The target is an SRPBCC family protein from Haloarculaceae: MPRIQRETRIDAPRERVFDLARHVEAHVATMPDEEAVAGTGLLGPGDRVTFRAPQFGVPFELAAEVVGFDRPRRFRDVQRSGVFGSLSHEHTFEEVEGGTLMRDDVRFSMPFGPLGRLGAPVARWRLRRLVDYHAKALKRLAEGENWRRYLDD

The starting design is a 91-residue minibinder: SPSPSSSSALFLFFRNFLVRVAAELRRRLGGVRPSPASFGFEAAVRRDFLGLDEVDPDVKGNEEEDREADEEALRVALALVRLLERRIRNL

Predicted structure:
């Protein structure tokens, strides 16, 4: 099963990072080619979101559901509808001196059995780039001042 | 809603998508694979992908594993492009 693991140091309080990572509008703002076609606000247990984004000119949709939730330490979402056979994304947030260590652990399978598996390396490469882009954008949002637009108080 | 599309249009759509993917991967791997393309499309796609982000120092993973996966992805993308081009030529 293809797996992507990333670790990102973010100089911001863990609760801020956690809440930004599960905030639909913040996600859309960090991913300029994405839009939310369903779901809004701070996602909690059992909540669903559907994102639409072009991939080299082809629009893709992914519907995800939060199936694990332990604020502010972790949450897990899974694909309910999309281009993968399955997709699970575990988000963990560890307090460290001066900030947060965010980890992304993504596991997925290809659809269509052996024919889908032929494309797995390309899919992994593309998904890794998206995960990396999001992690960097979330770091910038959490470390700057613009996070206040999404988190009251 | 959009009009129905033909299977020939679908083949060209996937072919162009994979060509862009292969060019991006070749750029990130430094272009050390001097393989002339059968139709010159690699050169055109390479120009479209100039300037894309390559490495993000703030996000860490296993560099050797990533490089190996990217090399496999490039081989797969190029192989699929070649197969799709043969299908288009035979239509």
């Amino acid at each position: 099963m293809p797996r992507i693991q990333r670790e990102t140091r973010i100089d911001a309080p863990r609760e801020r990072v956690f809440d930004l990572a599960r905030h639909v509008e913040a996600h859309v703002a960090t991913m300029p080619d994405e839009e939310a076609v369903a779901g809004t606000g701070l996602l909690g247990p059992g909540d669903r979101v559907t994102f639409r984004a072009p991939q080299f000119g082809v629009p893709f949709e992914l519907a995800a559901e939060v199936v694990g939730f332990d604020r502010p330490r972790r949450f897990r979402d899974v694909q309910r509808s999309g281009v993968f056979g399955s997709l699970s994304h575990e988000h963990t947030f560890e307090e460290v001196e001066g900030g947060t260590l965010m980890r992304d652990d993504v596991r997925f399978s290809m659809p269509f059995g052996p024919l889908g598996r032929l494309g797995a390396p390309v899919a992994r490469w593309r998904l890794r780039r998206l995960v990396d882009y999001h992690a960097k954008a979330l770091k910038r949002l959490a470390e700057g001042e613009n996070w206040r637009r999404y988190l009251d108080d | 809603s959009p009009s129905p599309s033909s299977s020939s249009a679908l083949f060209l759509f996937f072919r162009n998508f994979l060509v862009r993917v292969a060019a991006e991967l070749r750029r990130r791997l430094g272009g050390v694979r001097p393989s002339p393309a059968s139709f010159g499309f690699e050169a055109a796609v390479r120009r479209d992908f100039l300037g894309l982000d390559e490495v993000d120092p703030d996000v860490k993973g296993n560099e050797e594993e990533d490089r190996e996966a990217d090399e496999e992805a490039l081989r797969v993308a190029l192989a699929l492009v070649r197969l799709l081009e043969r299908r288009i030529r035979n239509l």

All structures and binding effects described here, however plausible, are computed predictions and have not been measured.

The Leu50Phe/Lys60Glu substitutions boost predicted affinity for the target. In binder helix 2, Leu50 has no lasting partner, whereas Phe50 rests against target Trp125 and hydrogen bonds through its backbone to Trp125 and Arg129. Binder loop residue 60 keeps its backbone hydrogen bond with target Glu7, although two negative charges now lie close together. The whole binder also shifts, bringing helix 1 against target Phe112. Aromatic packing may explain the gain, but this candidate cannot separate the two substitutions. It becomes the parent, the design on which further changes are made.

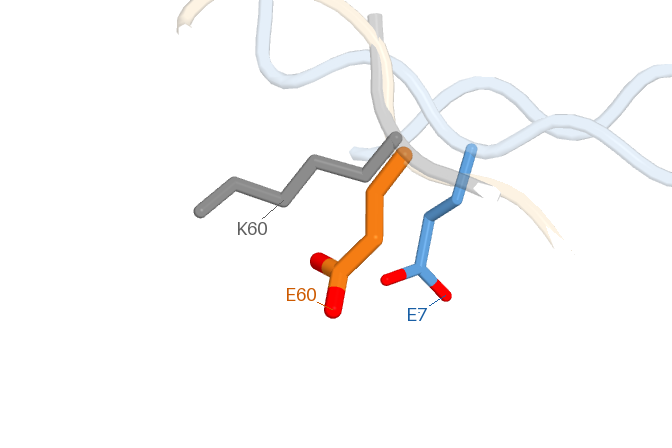
Lys60Glu beside target Glu7, with the old side chain in gray, the new one in orange and the target in blue. In every panel, a dashed line is a polar contact in that particular model; a bond that most other predictions lack is treated as absent in the text.

Introduced into this binder, Leu10Ser/Phe13Trp/Val32Phe/Leu84Met is a predicted improvement for binding. In helix 1, Ser10 retains leucine's contacts with target Val83 and Pro111 and adds a hydrogen bond to the Val83 backbone. Trp13 stays against target Gln55 and Phe60, exchanges Phe56 and Arg126 for Val58 and Val83, and hydrogen bonds to the Pro59 backbone. Both new side chains offer a donor that the old ones lack, which may suit this mixture of hydrophobic surface and accessible backbone. Binder residues 32 and 84 stay out of the interface. All four substitutions are carried forward, with the credit undivided.

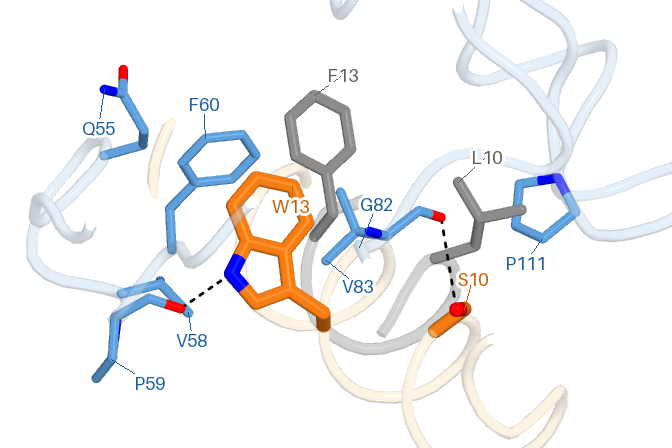
Phe13Trp and Leu10Ser, with the old binder laid onto the new pose, near target Gln55, Val58, Pro59, Phe60, Val83 and Pro111.

On the next prediction, Ala77Val would make binding stronger. Alanine at this helix 3 position makes no consistent contact, while valine reaches target Val122. Its two extra methyl groups probably fill a small hydrophobic gap between the helices. Val77 joins the parent.

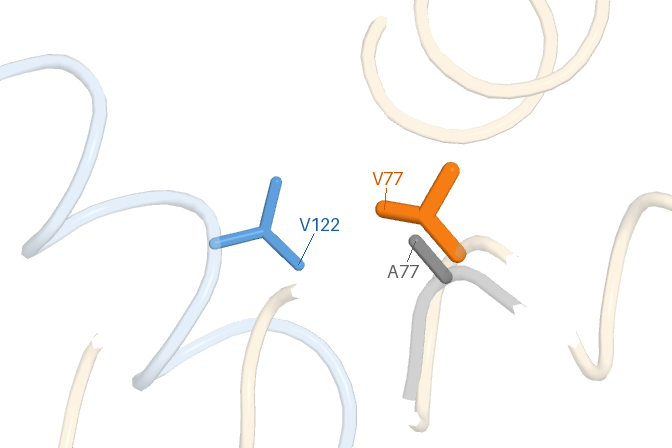
Ala77Val beside target Val122.

The Phe11Tyr/Phe50Ile/Asp56Gly/Glu60Asp candidate is set against the parent, and its computed binding is far inferior. In the parent, Phe11 touches target Leu115, Phe50 lies against Trp125, Asp56 forms a salt bridge with Lys136, and Glu60 pairs its backbone with that of Glu7. The candidate has no reliable bound structure, so its contacts cannot be read. Losing an aromatic ring and a charge while making the loop more flexible could all contribute. The parent is kept.

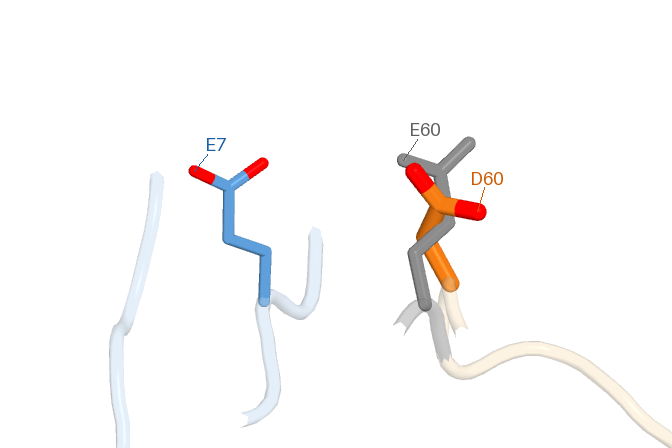
Glu60Asp beside target Glu7.

Consider Phe50Leu/Val59Leu. Relative to the parent, predicted affinity is sharply lowered. The substitutions remove the ring that meets target Trp125 and enlarge the loop residue lying against target Arg6 and Lys136. The binder can no longer be placed with confidence, so a poorer fit at either site is only a conjecture. Neither change is retained.

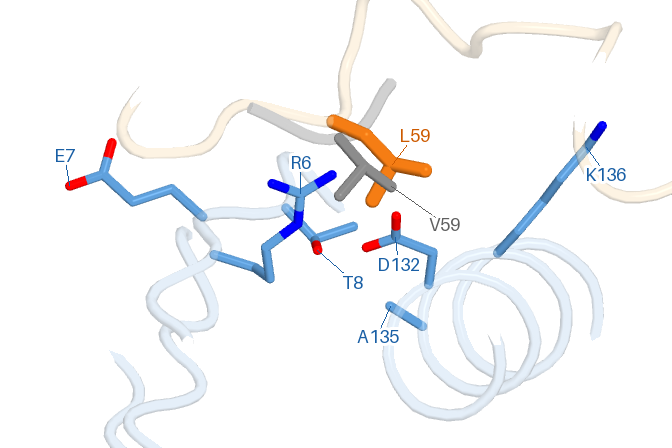
Val59Leu among target Arg6, Glu7, Thr8, Asp132, Ala135 and Lys136.

When Trp13Lys/Val21Met/Asp58Tyr/Glu60Gln is applied, binding is expected to weaken greatly. The parent uses Trp13 on the target patch around Val58 and Phe60, Val21 on Phe56, Asp58 on Lys139 and the Glu60 backbone on Glu7. No dependable complex emerges for the candidate. Replacing a broad indole ring with a charged lysine on a largely hydrophobic patch is a plausible cause, though the other three changes may share the blame. The parent stands.

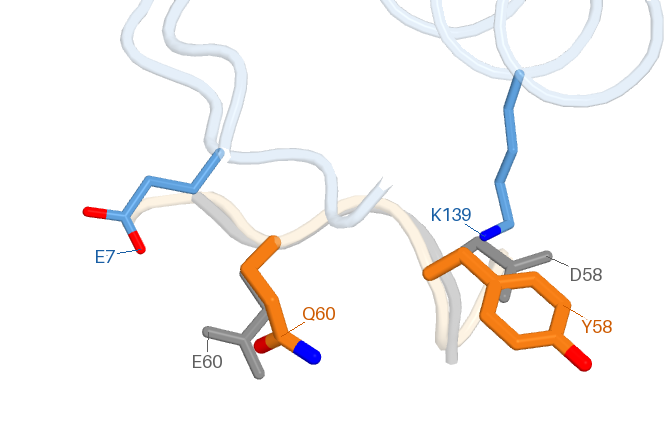
Asp58Tyr and Glu60Gln with target Glu7 and Lys139.

The Leu18Ile/Glu72Ile substitutions compromise modelled affinity for the target. From helix 1, Leu18 reaches target Leu115, Gly119 and Val122, but Ile18 keeps only Val122, and the neighbouring binder Phe17 loses its own contact with that valine. In helix 3, residue 72 touches target Pro121 as either glutamate or isoleucine. Branching closer to the backbone may give residue 18 a less suitable shape, although it is not tested alone. The candidate is set aside.

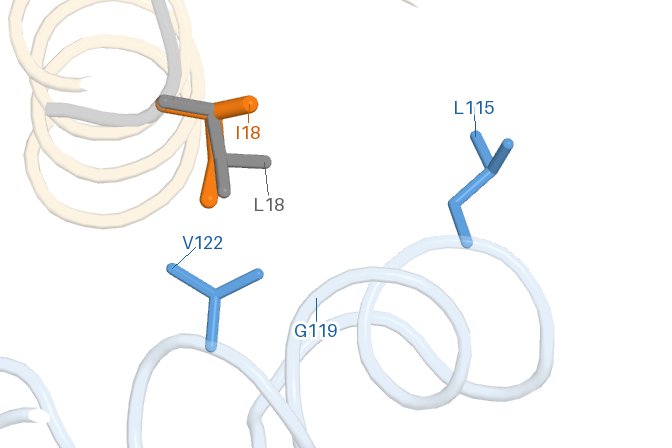
Leu18Ile with target Leu115, Gly119 and Val122.

Introduced into the parent, Phe49Lys/Ala73Val is a major setback for predicted binding. Phe49 in helix 2 normally meets target Phe56, and Ala73 in helix 3 sits against target Pro121 and Val122. Lysine would put a charge beside an aromatic ring, and valine might crowd the closely spaced helices. With no trustworthy placement of the candidate, neither idea can be checked. Both substitutions are dropped.

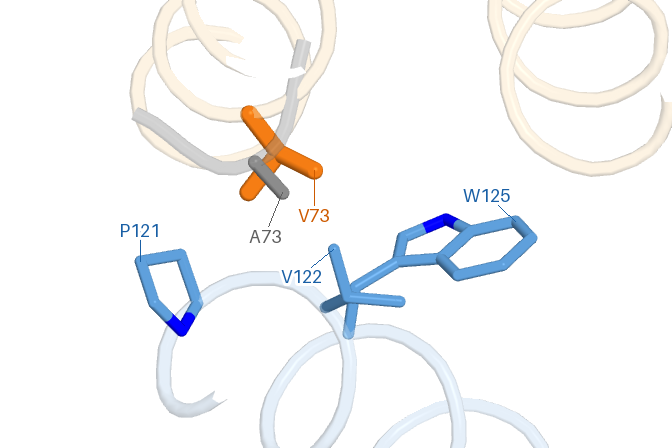
Ala73Val with target Pro121, Val122 and Trp125.

As predicted here, Arg46Leu/Ile88Glu would make binding stronger. Neither position, in helices 2 and 3 respectively, holds a steady contact with the target before or after. Elsewhere, however, binder Glu54 gains a salt bridge with target Arg129. The pair makes the binder more negative, which may suit a target helix rich in arginine and lysine, but direct contacts at the two positions do not explain the gain. This candidate becomes the parent.

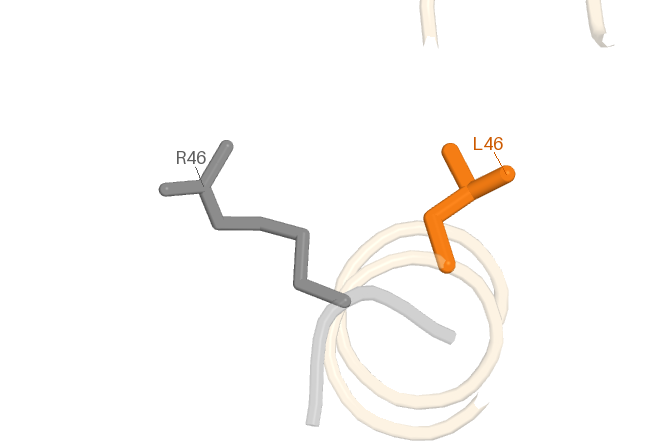
Arg46Leu, with no target residue close enough to be drawn.

The Glu60Phe candidate is compared with this new parent, and its predicted binding proves far inferior. Binder Glu60 shares a backbone hydrogen bond with target Glu7 despite their like charges. Removing that repulsion might seem helpful, yet phenylalanine leaves the binding mode unresolved. Since both lysine and glutamate support the backbone bond, the loop may need a flexible, polar side chain here. Glu60 stays.

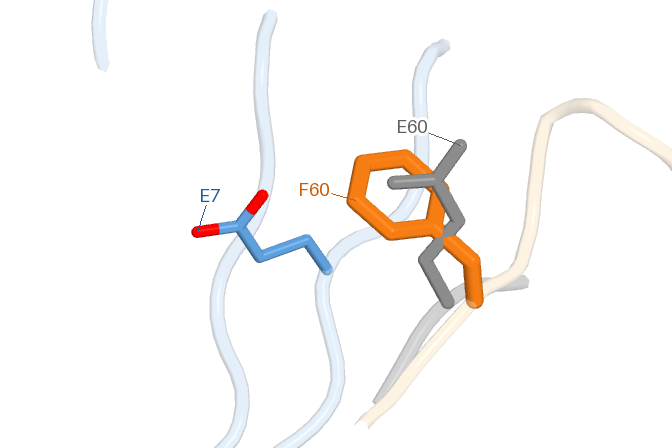
Glu60Phe beside target Glu7.

Consider Phe49Met. Relative to the parent, computed affinity is greatly lowered. Phe49 spans target Phe56 and Trp125, whereas methionine holds on to neither. Helix 1 is affected too: Ser10 loses its packing against target Val83 and Pro111, and Trp13 its hydrogen bond to Pro59, although some new contacts form. A rigid ring between the two target aromatics seems to steady the wider interface in a way that a flexible hydrophobic chain cannot. The parent keeps Phe49.

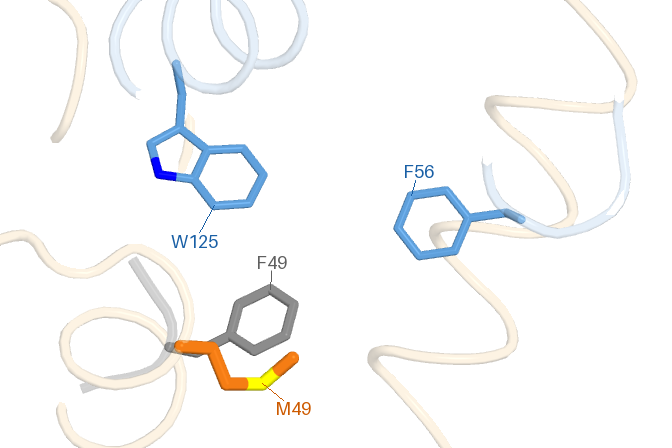
Phe49Met with target Phe56 and Trp125.

When Asn16Thr/Arg20Ser/Glu24Phe/Asp58Val is applied, the modelled hold on the target weakens severely. In helix 1 of the parent, Arg20 lies along target Phe56 and Val58 and hydrogen bonds to the Phe56 backbone, while Glu24 also touches Phe56. Ser20 and Phe24 lose all of this. Thr16 adds contact with target Phe56, and Val58 in the binder loop adds target Lys136, evidently without compensating. Serine's short reach is a likely part of the problem, and the candidate is discarded.

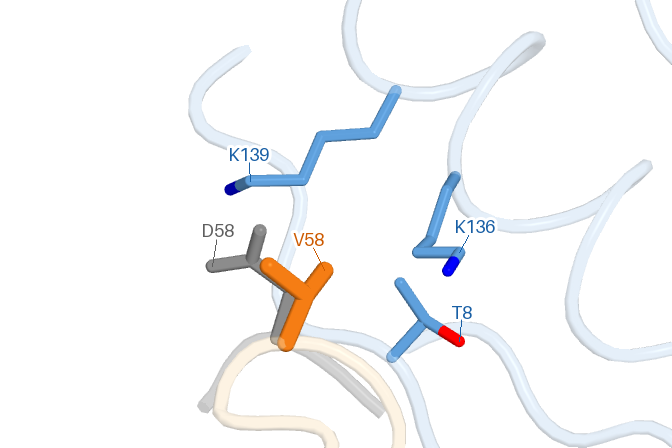
Asp58Val with target Thr8, Lys136 and Lys139.

The Phe50Leu substitution on its own compromises predicted affinity. Leucine still touches target Trp125 and keeps the backbone hydrogen bond to it, even adding one to Arg129, while binder Val59 loses contact with target Arg6. Phenylalanine probably offers the indole a better, flatter surface, and it is retained. The loss is milder than for Phe50Leu/Val59Leu, hinting that Val59Leu does harm of its own, though the parents differ.

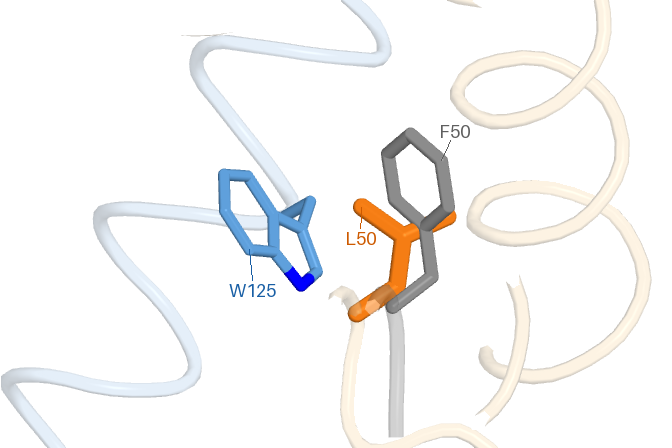
Phe50Leu beside target Trp125.

Introduced into the parent, Glu24Arg/Asp56Ser is a large setback for computed binding. Glu24 ordinarily lies against target Phe56, and Asp56 pairs with target Lys136. Serine cannot form that salt bridge, and both changes make the binder more positive as it faces a basic surface. This electrostatic explanation remains an inference, because the candidate settles into no convincing complex. The parent is unchanged.

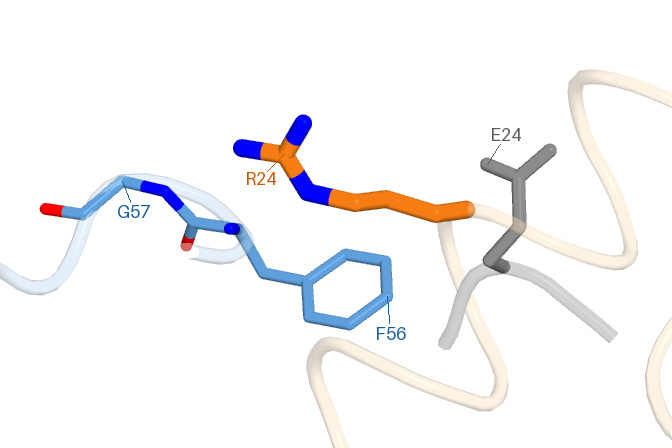
Glu24Arg with target Phe56 and Gly57.

On this prediction, Phe50Met/Glu54Asp would make binding weaker. Met50 preserves the packing and backbone hydrogen bond with target Trp125, and Asp54 in the loop preserves the salt bridge with target Arg129. However, binder Phe49 slips off Trp125, and binder Asp66 no longer rests against target Arg128. The result agrees with a preference for a ring at position 50, but the shorter acid could also matter. Neither substitution is adopted.

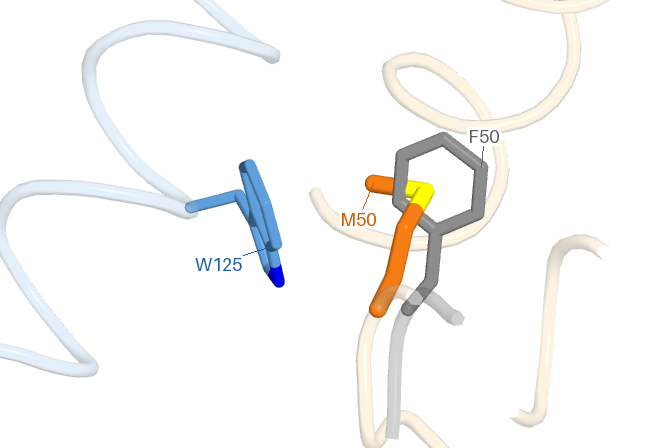
Phe50Met beside target Trp125.

The best design overall carries Leu10Ser/Phe13Trp/Val32Phe/Arg46Leu/Leu50Phe/Lys60Glu/Ala77Val/Leu84Met/Ile88Glu. It is predicted to bind far better than the starting design, and its interface is modelled with confidence.

Its sequence is: SPSPSSSSASFLWFRNFLVRVAAELRRRLGGFRPSPASFGFEAAVLRDFFGLDEVDPDVEGNEEEDREADEEALRVVLALVRLMERRERNL

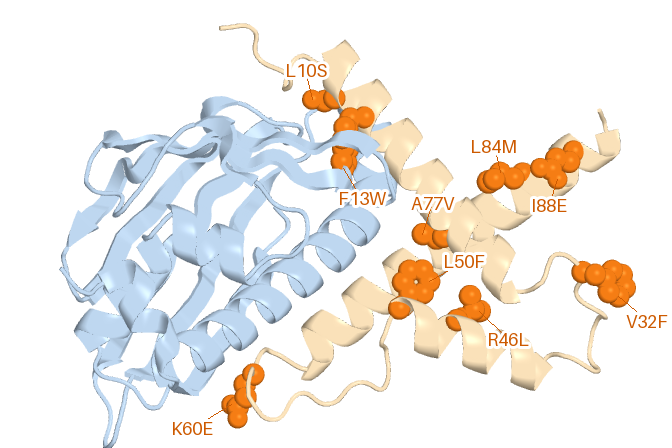
The final complex, with the target in pale blue, the binder in pale orange and the side chains that differ from the start as orange spheres.

For this target, the predictions favor an aromatic and aliphatic interface bordered by acidic residues. Single substitutions give the clearest evidence: the binder does best with Phe49 against target Phe56 and Trp125, Phe50 against Trp125, and Val77 against Val122. Position 60, which pairs its backbone with target Glu7, accepts glutamate but not phenylalanine.

Grouped substitutions support the rest less directly. In binder helix 1, the predictions favor hydrogen bond donors that reach the target backbone, namely Ser10, Trp13 and Arg20, with Leu18 against target Val122. Binder Phe14 and Phe17 also pack extensively, but are never varied. Acidic side chains at binder positions 54, 56, 66 and 70 meet target Arg129, Lys136, Arg6 with Arg124, and Arg128, respectively.

The predictions discourage replacing the rings at binder positions 49 and 50. More tentatively, they argue against putting lysine on the hydrophobic patches, enlarging binder Val59 or Ala73, shortening Arg20, or removing the charge of Asp56.